User: The site on this bacterial DUF1844 domain-containing protein is largely helical, with oily side chains lying beside charged ones. How can an antibody Fv cover the first kind while accommodating the second?

Target: MSSGDEKRGETFVMRGEARSASEESISFSTFIVGLGTAVLIHLGGAPNPETGQTEKDLPLARQNLDLLSMLRAKTRGNLTAEEEKLFDGLLADLRLRYVEATKR

Starting Fv: VH: QVQLVQSGAEVKKPGASVKVSCKASGYTFHFYAINWVRQATGQGLEWMGWMLPVFGYRGYAQKFQGRVTMTRNTSISTAYMELSSLRSEDTAVYYCARPAEPFIRLLDQALDVWGQGTTVTVSS VL: QSVLTQPPSVSAAPGQKVTISCSGSSSNIGKAYVYWYQQLPGTAPKLLIYSNNKRPSGIPDRFSGSKSGTSATLGITGLQTGDEADYYCGTTDISSFDAVVFGGGTKLTVL

Here is the predicted structure of the unmutated complex.
């Protein structure tokens, strides 16, 4: 399957990289960083990979941030030390970014 | 120990492109942003952008938007910075650097670990 | 040219104290943390101070940082000849897509 650079419906391409035909398993850390990056994009902190534009969507950012907060609560006691450091740091940072984005 | 090792010096003509590599070791490459900073001779530090390896997300400084591409190959823990349409004022030492904390931090992007630098000379 | 303003040079004798200022704005130093780098001749920058006033492991306590309003200060006491270097402040610019900004650098001469 080809990258998304030229055609729709092929193996997805994230920001200029084509994935191999064999996909890696998604780790928990990869999953929460993916959600955290979506929040970052909707806060205007990075370009949207599909449009190439920096745009704010605060309701969607809030929705995904609330999802991350729910996941943090449900994973209590089940994270490795590395996962916990990553998740807690990511949440703290994204909450600060959300507050700053609402101030303009 | 945490290390960033960069590719060797490059000499380029105006209008060419250069691609600098930065090989990481001693940590989980996927989750720490790689920043690129350059320094012309006798000048200060100039931030070029960041790239987060796990999905290849990036944010570029506005000055370099349209000329810089930051990529990676996670299977060999290596980041790349490519600068196109080179001019003589792009002559500089190019550094890769990593913050102490994973992900991308709004309020504190202190760069803890630096590569040794790659000299790029653009001359006709 | 630099977003953050530093004096171009400072000097003092061995054993003395020096301070290096870094002046910014409400969208950078006023809201974000300040960090400081030392760059010895011919080498990559080395992190001295992060989070305004914290030292990485291996940095002696004669290096200190502080922040007030939109300005920050690096203090160096007990100056040694090996402290002769360029010093850069840095922070995040929250108002723009460009996340990292640096000062123009200060050359410290130890006489």
């Amino acid at each position: 399957m080809s990258s998304g650079d030229e055609k729709r419906g092929e193996t997805f391409v994230m920001r200029g990289e084509a994935r191999s035909a064999s996909e890696e398993s998604i780790s928990f850390s990869t999953f929460i960083v993916g959600l955290g990056t979506a929040v970052l994009i909707h806060l205007g902190g990075a370009p949207n990979p599909e449009t190439g534009q920096t745009e704010k969507d605060l309701p969607l950012a809030r929705q995904n941030l609330d999802l991350l907060s729910m996941l943090r609560a449900k994973t209590r006691g089940n994270l490795t030390a590395e996962e916990e450091k990553l998740f807690d740091g990511l949440l703290a940072d994204l909450r600060l970014r959300y507050v700053e984005a609402t101030k303009r | 120990q945490v290390q960033l090792v960069q590719s060797g010096a490059e000499v380029k003509k105006p209008g060419a492109s250069v691609k600098v590599s930065c090989k990481a070791s001693g940590y989980t490459f996927h989750f720490y942003a790689i920043n690129w900073v350059r320094q012309a001779t006798g000048q200060g530090l100039e931030w070029m952008g960041w790239m987060l390896p796990v999905f290849g997300y990036r944010g570029y400084a506005q000055k370099f938007q349209g000329r810089v591409t930051m990529t990676r190959n996670t299977s060999i823990s290596t980041a790349y910075m490519e600068l196109s349409s080179l001019r003589s004022e792009d002559t500089a030492v190019y550094y890769c650097a990593r913050p102490a904390e994973p992900f991308i931090r709004l309020l504190d992007q202190a760069l803890d670990v630096w590569g040794q630098g790659t000299t790029v000379t653009v001359s006709s | 040219q630099s977003v953050l303003t530093q004096p171009p040079s400072v000097s003092a004798a061995p054993g003395q104290k020096v301070t290096i200022s870094c002046s910014g704005s409400s969208s950078n130093i006023g809201k974000a943390y300040v960090y400081w780098y030392q760059q010895l001749p011919g080498t990559a920058p080395k992190l001295l101070i992060y989070s305004n006033n914290k030292r990485p492991s291996g940095i002696p306590d004669r290096f200190s940082g502080s922040k007030s309003g939109t300005s920050a200060t690096l203090g160096i006491t007990g100056l040694q000849t090996g402290d002769e270097a360029d010093y850069y402040c840095g922070t995040t610019d929250i108002s723009s897509f460009d996340a990292v900004v640096f000062g123009g650098g200060t050359k410290l001469t130890v006489l």

Model: Burying nonpolar surface generally helps, while burying an unpaired charge is costly. Every binding effect here is estimated from modeled structures, and none has been tested experimentally. H: and L: mark the binder's heavy and light chains, target residues have no prefix, and numbering is sequential along each chain. Each variant is compared with the parent sequence, the best design so far.

User: H:Arg105 in CDR-H3 rests against Gly89 and Asp93. Does H:R105L undermine what the parent sequence does well?

Model: Yes, predicted binding weakens, and no reliable pose emerges. Leucine probably suits the acidic Asp93 less well than positively charged arginine does.

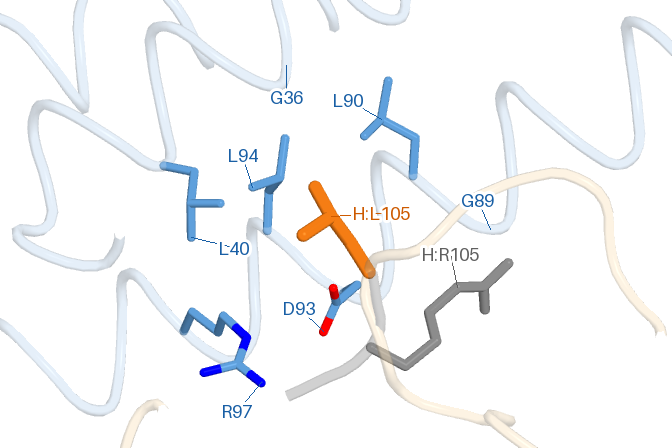
H:R105L near Gly89 and Asp93, with the old side chain gray, the new one orange and target residues blue. In every panel, a dashed line is a polar contact in that particular model; the text counts only contacts that most of the models share.

User: Suppose H:G56L and H:L106V come together. H:Gly56 in CDR-H2 has no consistent contact, while H:Leu106 in CDR-H3 touches Arg97 and hydrogen-bonds to Asp93 through its backbone. What happens?

Model: Binding is expected to weaken. The pose is uncertain, and neither edit can be blamed separately.

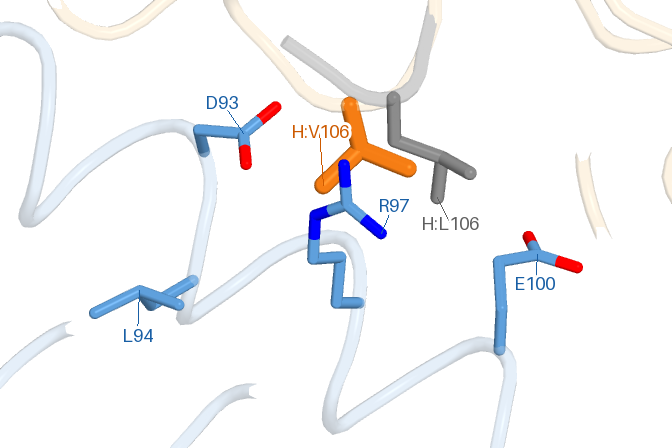
H:L106V, overlaid on the parent's pose, near Asp93 and Arg97.

User: Give me a call on H:E101N, where the CDR-H3 glutamate only grazes Lys85: keep, cut, or indifferent?

Model: Cut; predicted binding worsens. Without a dependable pose, lost attraction to Lys85 is only a possible explanation.

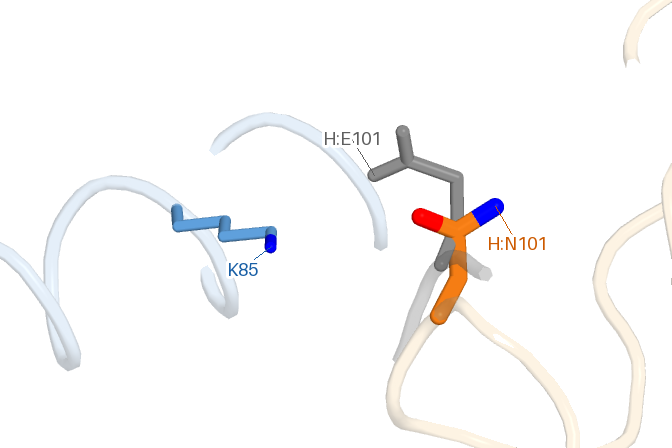
H:E101N beside Lys85.

User: H:Phe103 in CDR-H3 nestles among Val33, Gly36, Leu90 and Leu94. Does H:F103Y undermine that fit?

Model: Yes, modeled binding suffers, and the Fv cannot be placed confidently. The added hydroxyl may be costly to bury among nonpolar residues.

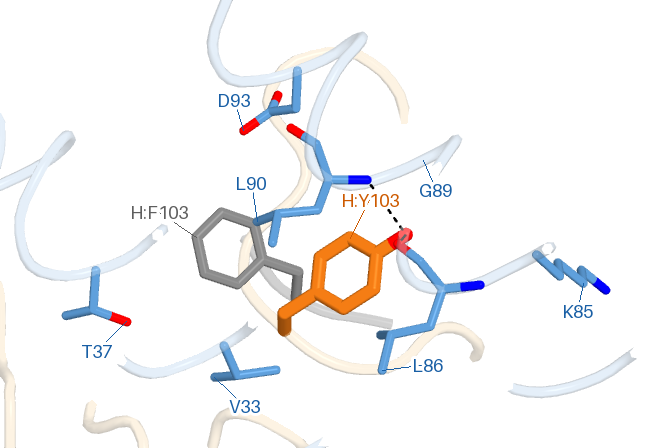
H:F103Y near Val33, Thr37 and Leu90.

User: H:His30 in CDR-H1 has no steady partner on the target. What would H:H30K do to binding?

Model: It is predicted to improve, so the edit joins the parent sequence. Lysine forms a salt bridge with Glu24 and a hydrogen bond to Thr30, probably thanks to its reach and charge.

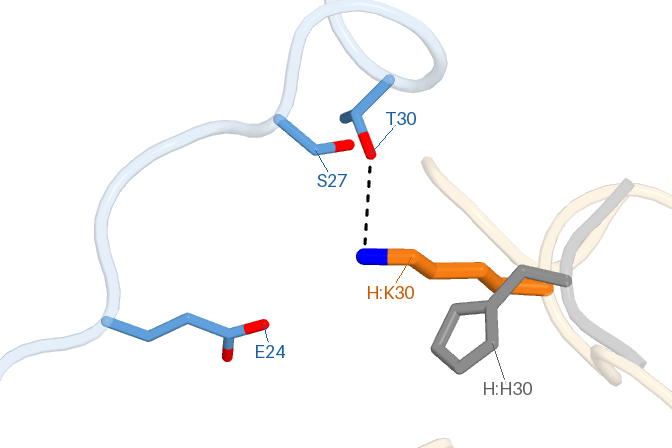
H:H30K with Glu24, Ser27 and Thr30.

User: The backbone of H:Ile104 in CDR-H3 hydrogen-bonds to Arg97. What is your call on H:I104V?

Model: Cut; computed binding worsens. Valine only brushes Asp93 and Arg97, although H:Arg105 gains a hydrogen bond to the Gly89 backbone. The smaller side chain may seat the loop differently, costing the Arg97 bond.

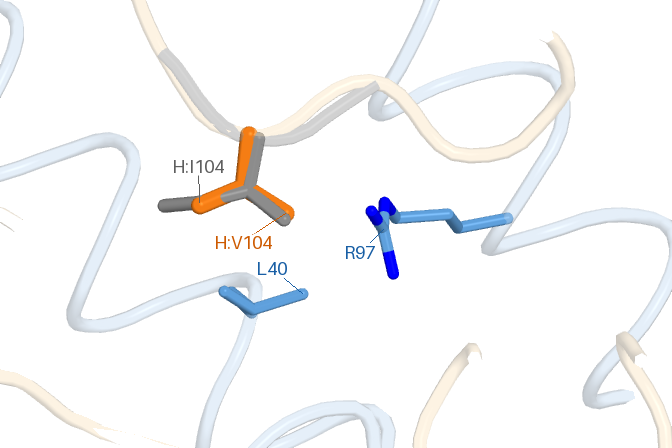
H:I104V near Leu40 and Arg97.

User: Does H:R105V undermine what the arginine does against Gly89 and Asp93?

Model: Yes, predicted binding falls sharply, with no trustworthy pose. Like leucine, valine lacks arginine's charge and reach, which likely matter here.

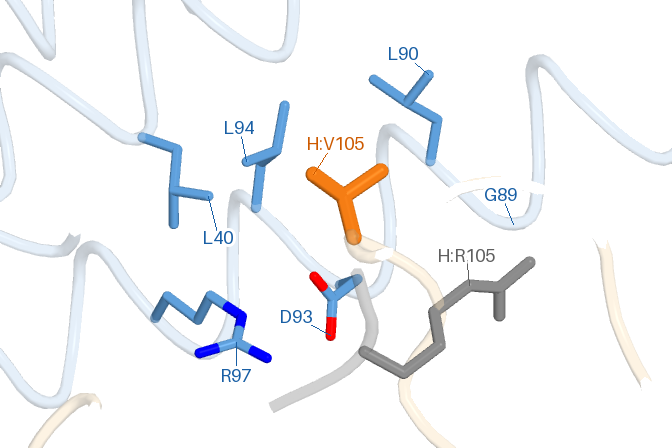
H:R105V near Gly89 and Asp93.

User: Suppose H:F31I and H:F55K are combined. H:Phe31 in CDR-H1 covers Ser29, Thr30 and Val33, and H:Phe55 in CDR-H2 meets Thr30 and Gly34. How does binding respond?

Model: It is expected to improve greatly, and both edits carry forward. H:Ile31 keeps the same partners, while H:Lys55 retains Gly34. H:Phe103 trades Val33 for Leu40, and H:Lys30 loses its hydrogen bond to Thr30. Shedding bulky rings may let the loops settle better against this helix, but neither edit earns individual credit.

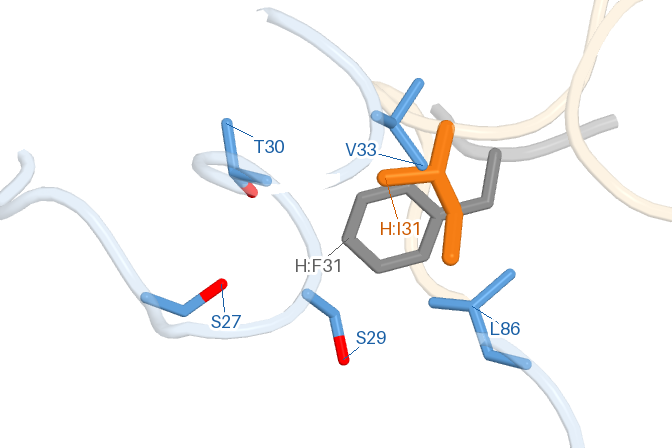
H:F31I with Ser29, Thr30 and Val33.

User: H:Phe103 now contacts Gly36, Thr37, Leu40, Leu90 and Leu94. Is H:F103T a keep, a cut, or indifferent?

Model: Cut; predicted binding is far worse. No convincing pose appears, and threonine is probably too small and polar to fill this space between helices.

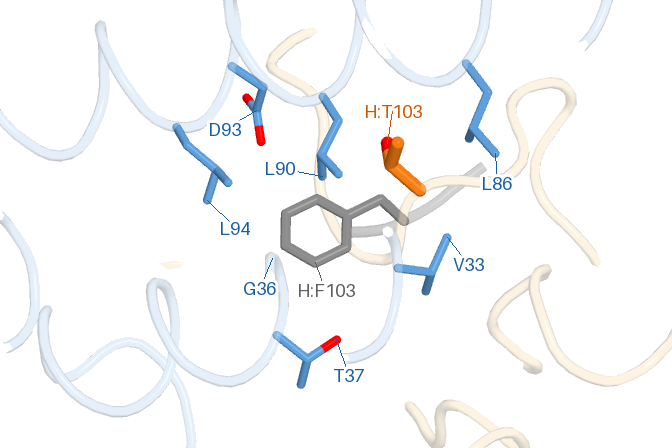
H:F103T near Gly36, Leu90 and Leu94.

User: Does H:F103M, which stays nonpolar, undermine those same ring contacts?

Model: Yes, modeled binding drops steeply. The pose shifts, and methionine merely skims Thr37 and Leu40. H:Ile104 gains Leu90 but loses its Arg97 bond, while H:Lys55 leaves Gly34 and H:Arg105 leaves Asp93. The ring's shape seems to matter along with its oiliness.

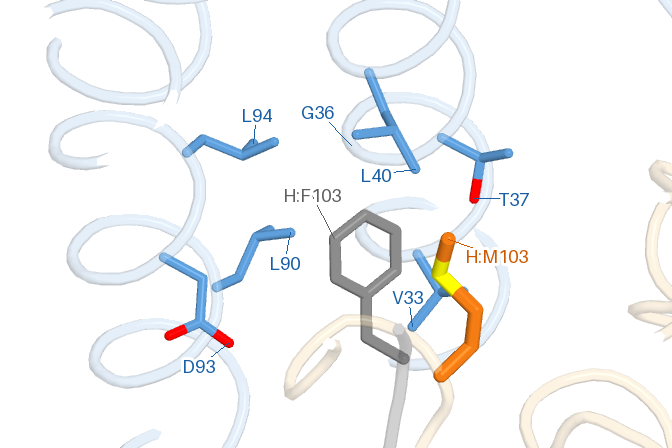
H:F103M near Thr37, Leu40 and Leu90.

User: H:Pro102 in CDR-H3 leans on Leu86. What happens with H:P102Y?

Model: Little change in binding is predicted, so proline stays. Tyrosine touches Val33 and Leu86 and hydrogen-bonds to the backbones of Leu86 and Leu90, and H:Trp50 gains Leu40. However, H:Ile31 loses Ser29 and H:Arg105 loses Gly89, so gains and losses may cancel.

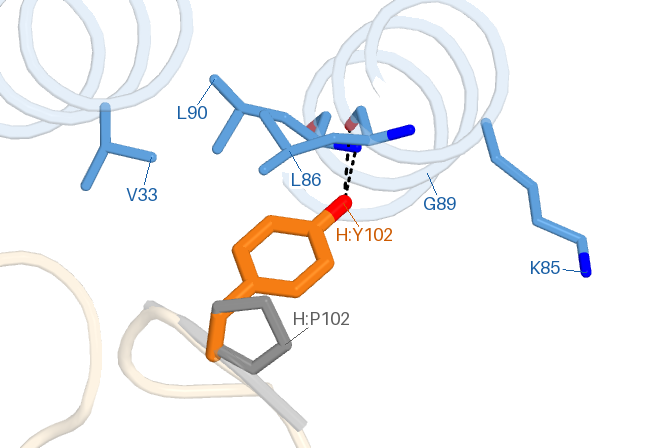
H:P102Y with Val33, Leu86 and Leu90.

User: H:Val54 in CDR-H2 sits against Thr30 and Val33. Keep, cut, or indifferent on H:V54F?

Model: Cut; computed binding worsens. Phenylalanine keeps both partners and adds Gly34, which H:Lys55 loses. The ring may simply crowd out its neighbor.

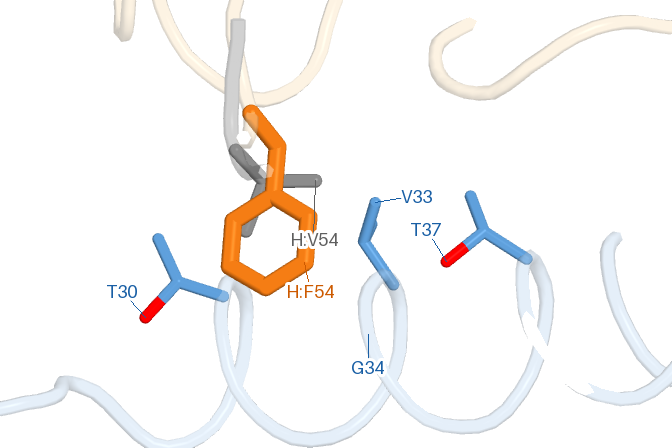
H:V54F with Thr30, Val33 and Gly34.

User: H:Thr28 in CDR-H1 has no stable contact at this stage. Does H:T28N undermine the parent sequence?

Model: No, it builds on it: predicted binding improves, and the edit stays. Asparagine lightly touches Ser27 and Thr30, and H:Arg105 gains a hydrogen bond to the Gly89 backbone. Such faint local contacts do not clearly explain the gain.

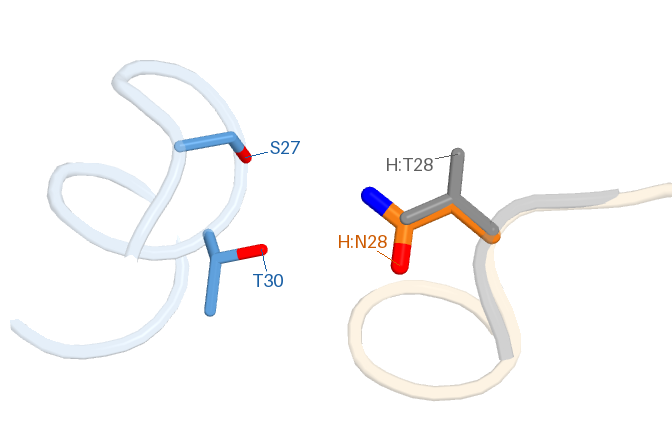
H:T28N beside Ser27 and Thr30.

User: Suppose H:R105D replaces that arginine, which now bonds to Gly89 and lies against Asp93. What follows?

Model: Binding is expected to weaken. Aspartate brings a negative charge close to Asp93, suggesting repulsion. CDR-H2 gains contacts with Val33 and Thr37, but H:Phe103 loses Thr37 and H:Ile104 loses its Arg97 bond.

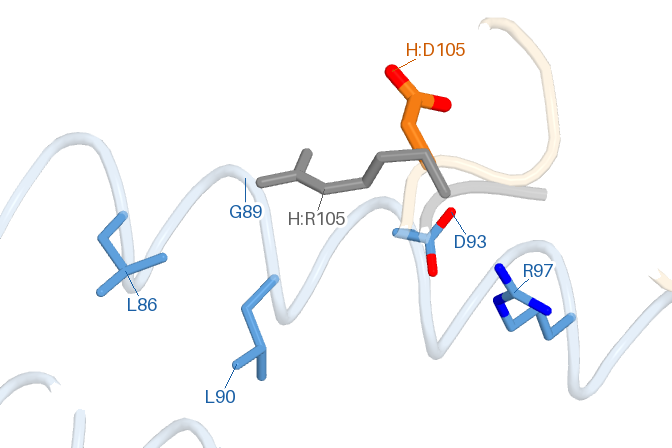
H:R105D near Gly89, Asp93 and Arg97.

User: L:Asp98 in CDR-L3 forms a salt bridge with Arg97. What is the call on L:D98A?

Model: Keep; predicted binding improves. Alanine hardly reaches Arg97, but L:Phe97 gains Leu40, H:Lys55 gains Thr37, and H:Tyr57 hydrogen-bonds to the Ala46 backbone. H:Phe103 loses Thr37, and H:Arg105 its Gly89 hydrogen bond. Releasing the salt bridge may allow a better overall fit.

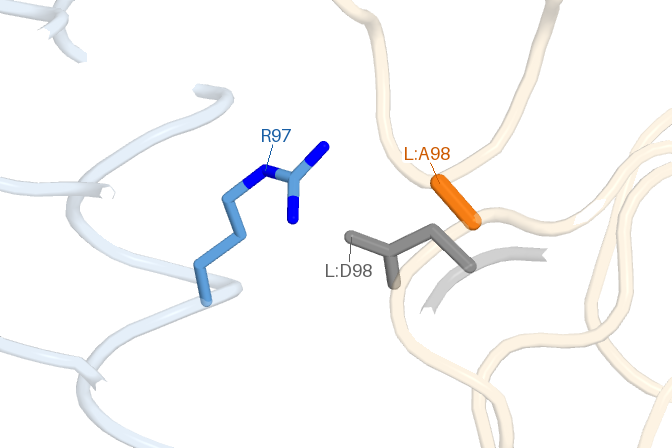
L:D98A beside Arg97.

User: H:Gly56 now grazes Pro49, and H:Leu106 contacts Leu96 and Arg97 while its backbone bonds to Asp93. Do H:G56D and H:L106N together undermine this?

Model: Yes, modeled binding is much weaker. H:Asp56 still grazes Pro49, and H:Asn106 keeps Asp93 and Arg97 but loses Leu96. Poorer nonpolar packing or the loss of glycine's flexibility could explain both variants at these positions, but neither separates the causes.

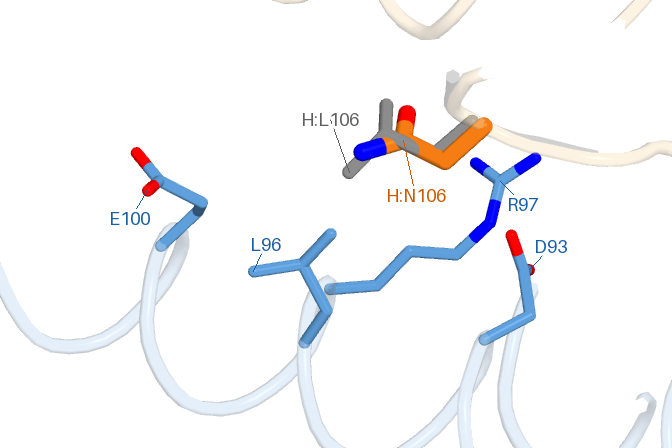
H:L106N with Asp93, Leu96 and Arg97.

User: H:Ile31 lies against Ser29, Thr30 and Val33. What would H:I31L do?

Model: Binding is predicted to weaken, although leucine keeps those partners. H:Asn28 loses a hydrogen bond it has by now formed with Thr30, and H:Leu52 and H:Lys55 lose Thr37, while H:Trp50, H:Val54 and H:Phe103 gain contacts. The different branching may nudge neighboring loops into a poorer arrangement.

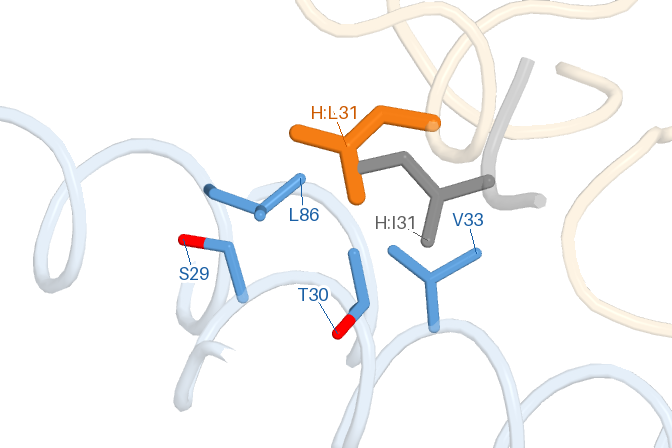
H:I31L with Ser29, Thr30 and Val33.

User: Which design ranks highest overall?

Model: The one carrying H:T28N, H:H30K, H:F31I, H:F55K and L:D98A. Its predicted binding is far better than the starting Fv's, and its interface is modeled with confidence.

Final Fv: VH: QVQLVQSGAEVKKPGASVKVSCKASGYNFKIYAINWVRQATGQGLEWMGWMLPVKGYRGYAQKFQGRVTMTRNTSISTAYMELSSLRSEDTAVYYCARPAEPFIRLLDQALDVWGQGTTVTVSS VL: QSVLTQPPSVSAAPGQKVTISCSGSSSNIGKAYVYWYQQLPGTAPKLLIYSNNKRPSGIPDRFSGSKSGTSATLGITGLQTGDEADYYCGTTDISSFAAVVFGGGTKLTVL

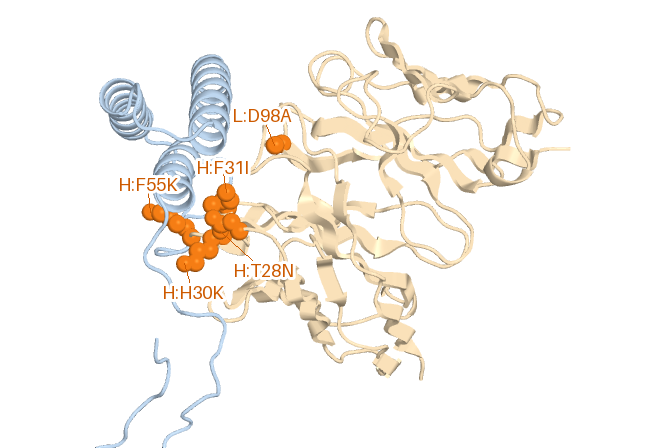
The final complex, with the target pale blue, the binder pale orange and side chains that differ from the start as orange spheres.

User: So what does this target want from a binder?

Model: The predictions favor a CDR-H3 anchor: a nonpolar aromatic ring at H:103 against Gly36, Leu40, Leu90 and Leu94, and a long, positive side chain at H:105 beside Asp93. H:Ile104 and H:Leu106 add nonpolar packing and backbone hydrogen bonds to Arg97 and Asp93, respectively.

Along the helix from Ser29 to Thr37, they favor polar H:Asn28 and H:Lys30, compact branched H:Ile31 and H:Val54, and H:Lys55, which is assessed only together with H:F31I. Aromatic H:Tyr57 and L:Phe97 cover the Leu40 region, and a small, neutral residue suits L:98.

They disfavor tyrosine, threonine or methionine at H:103, nonpolar or acidic residues at H:105, extra bulk at H:54, and replacing H:Gly56 and H:Leu106 together. Even modest edits such as H:E101N, H:I104V and H:I31L cost predicted binding, so each edit is best judged by its effect across the whole interface.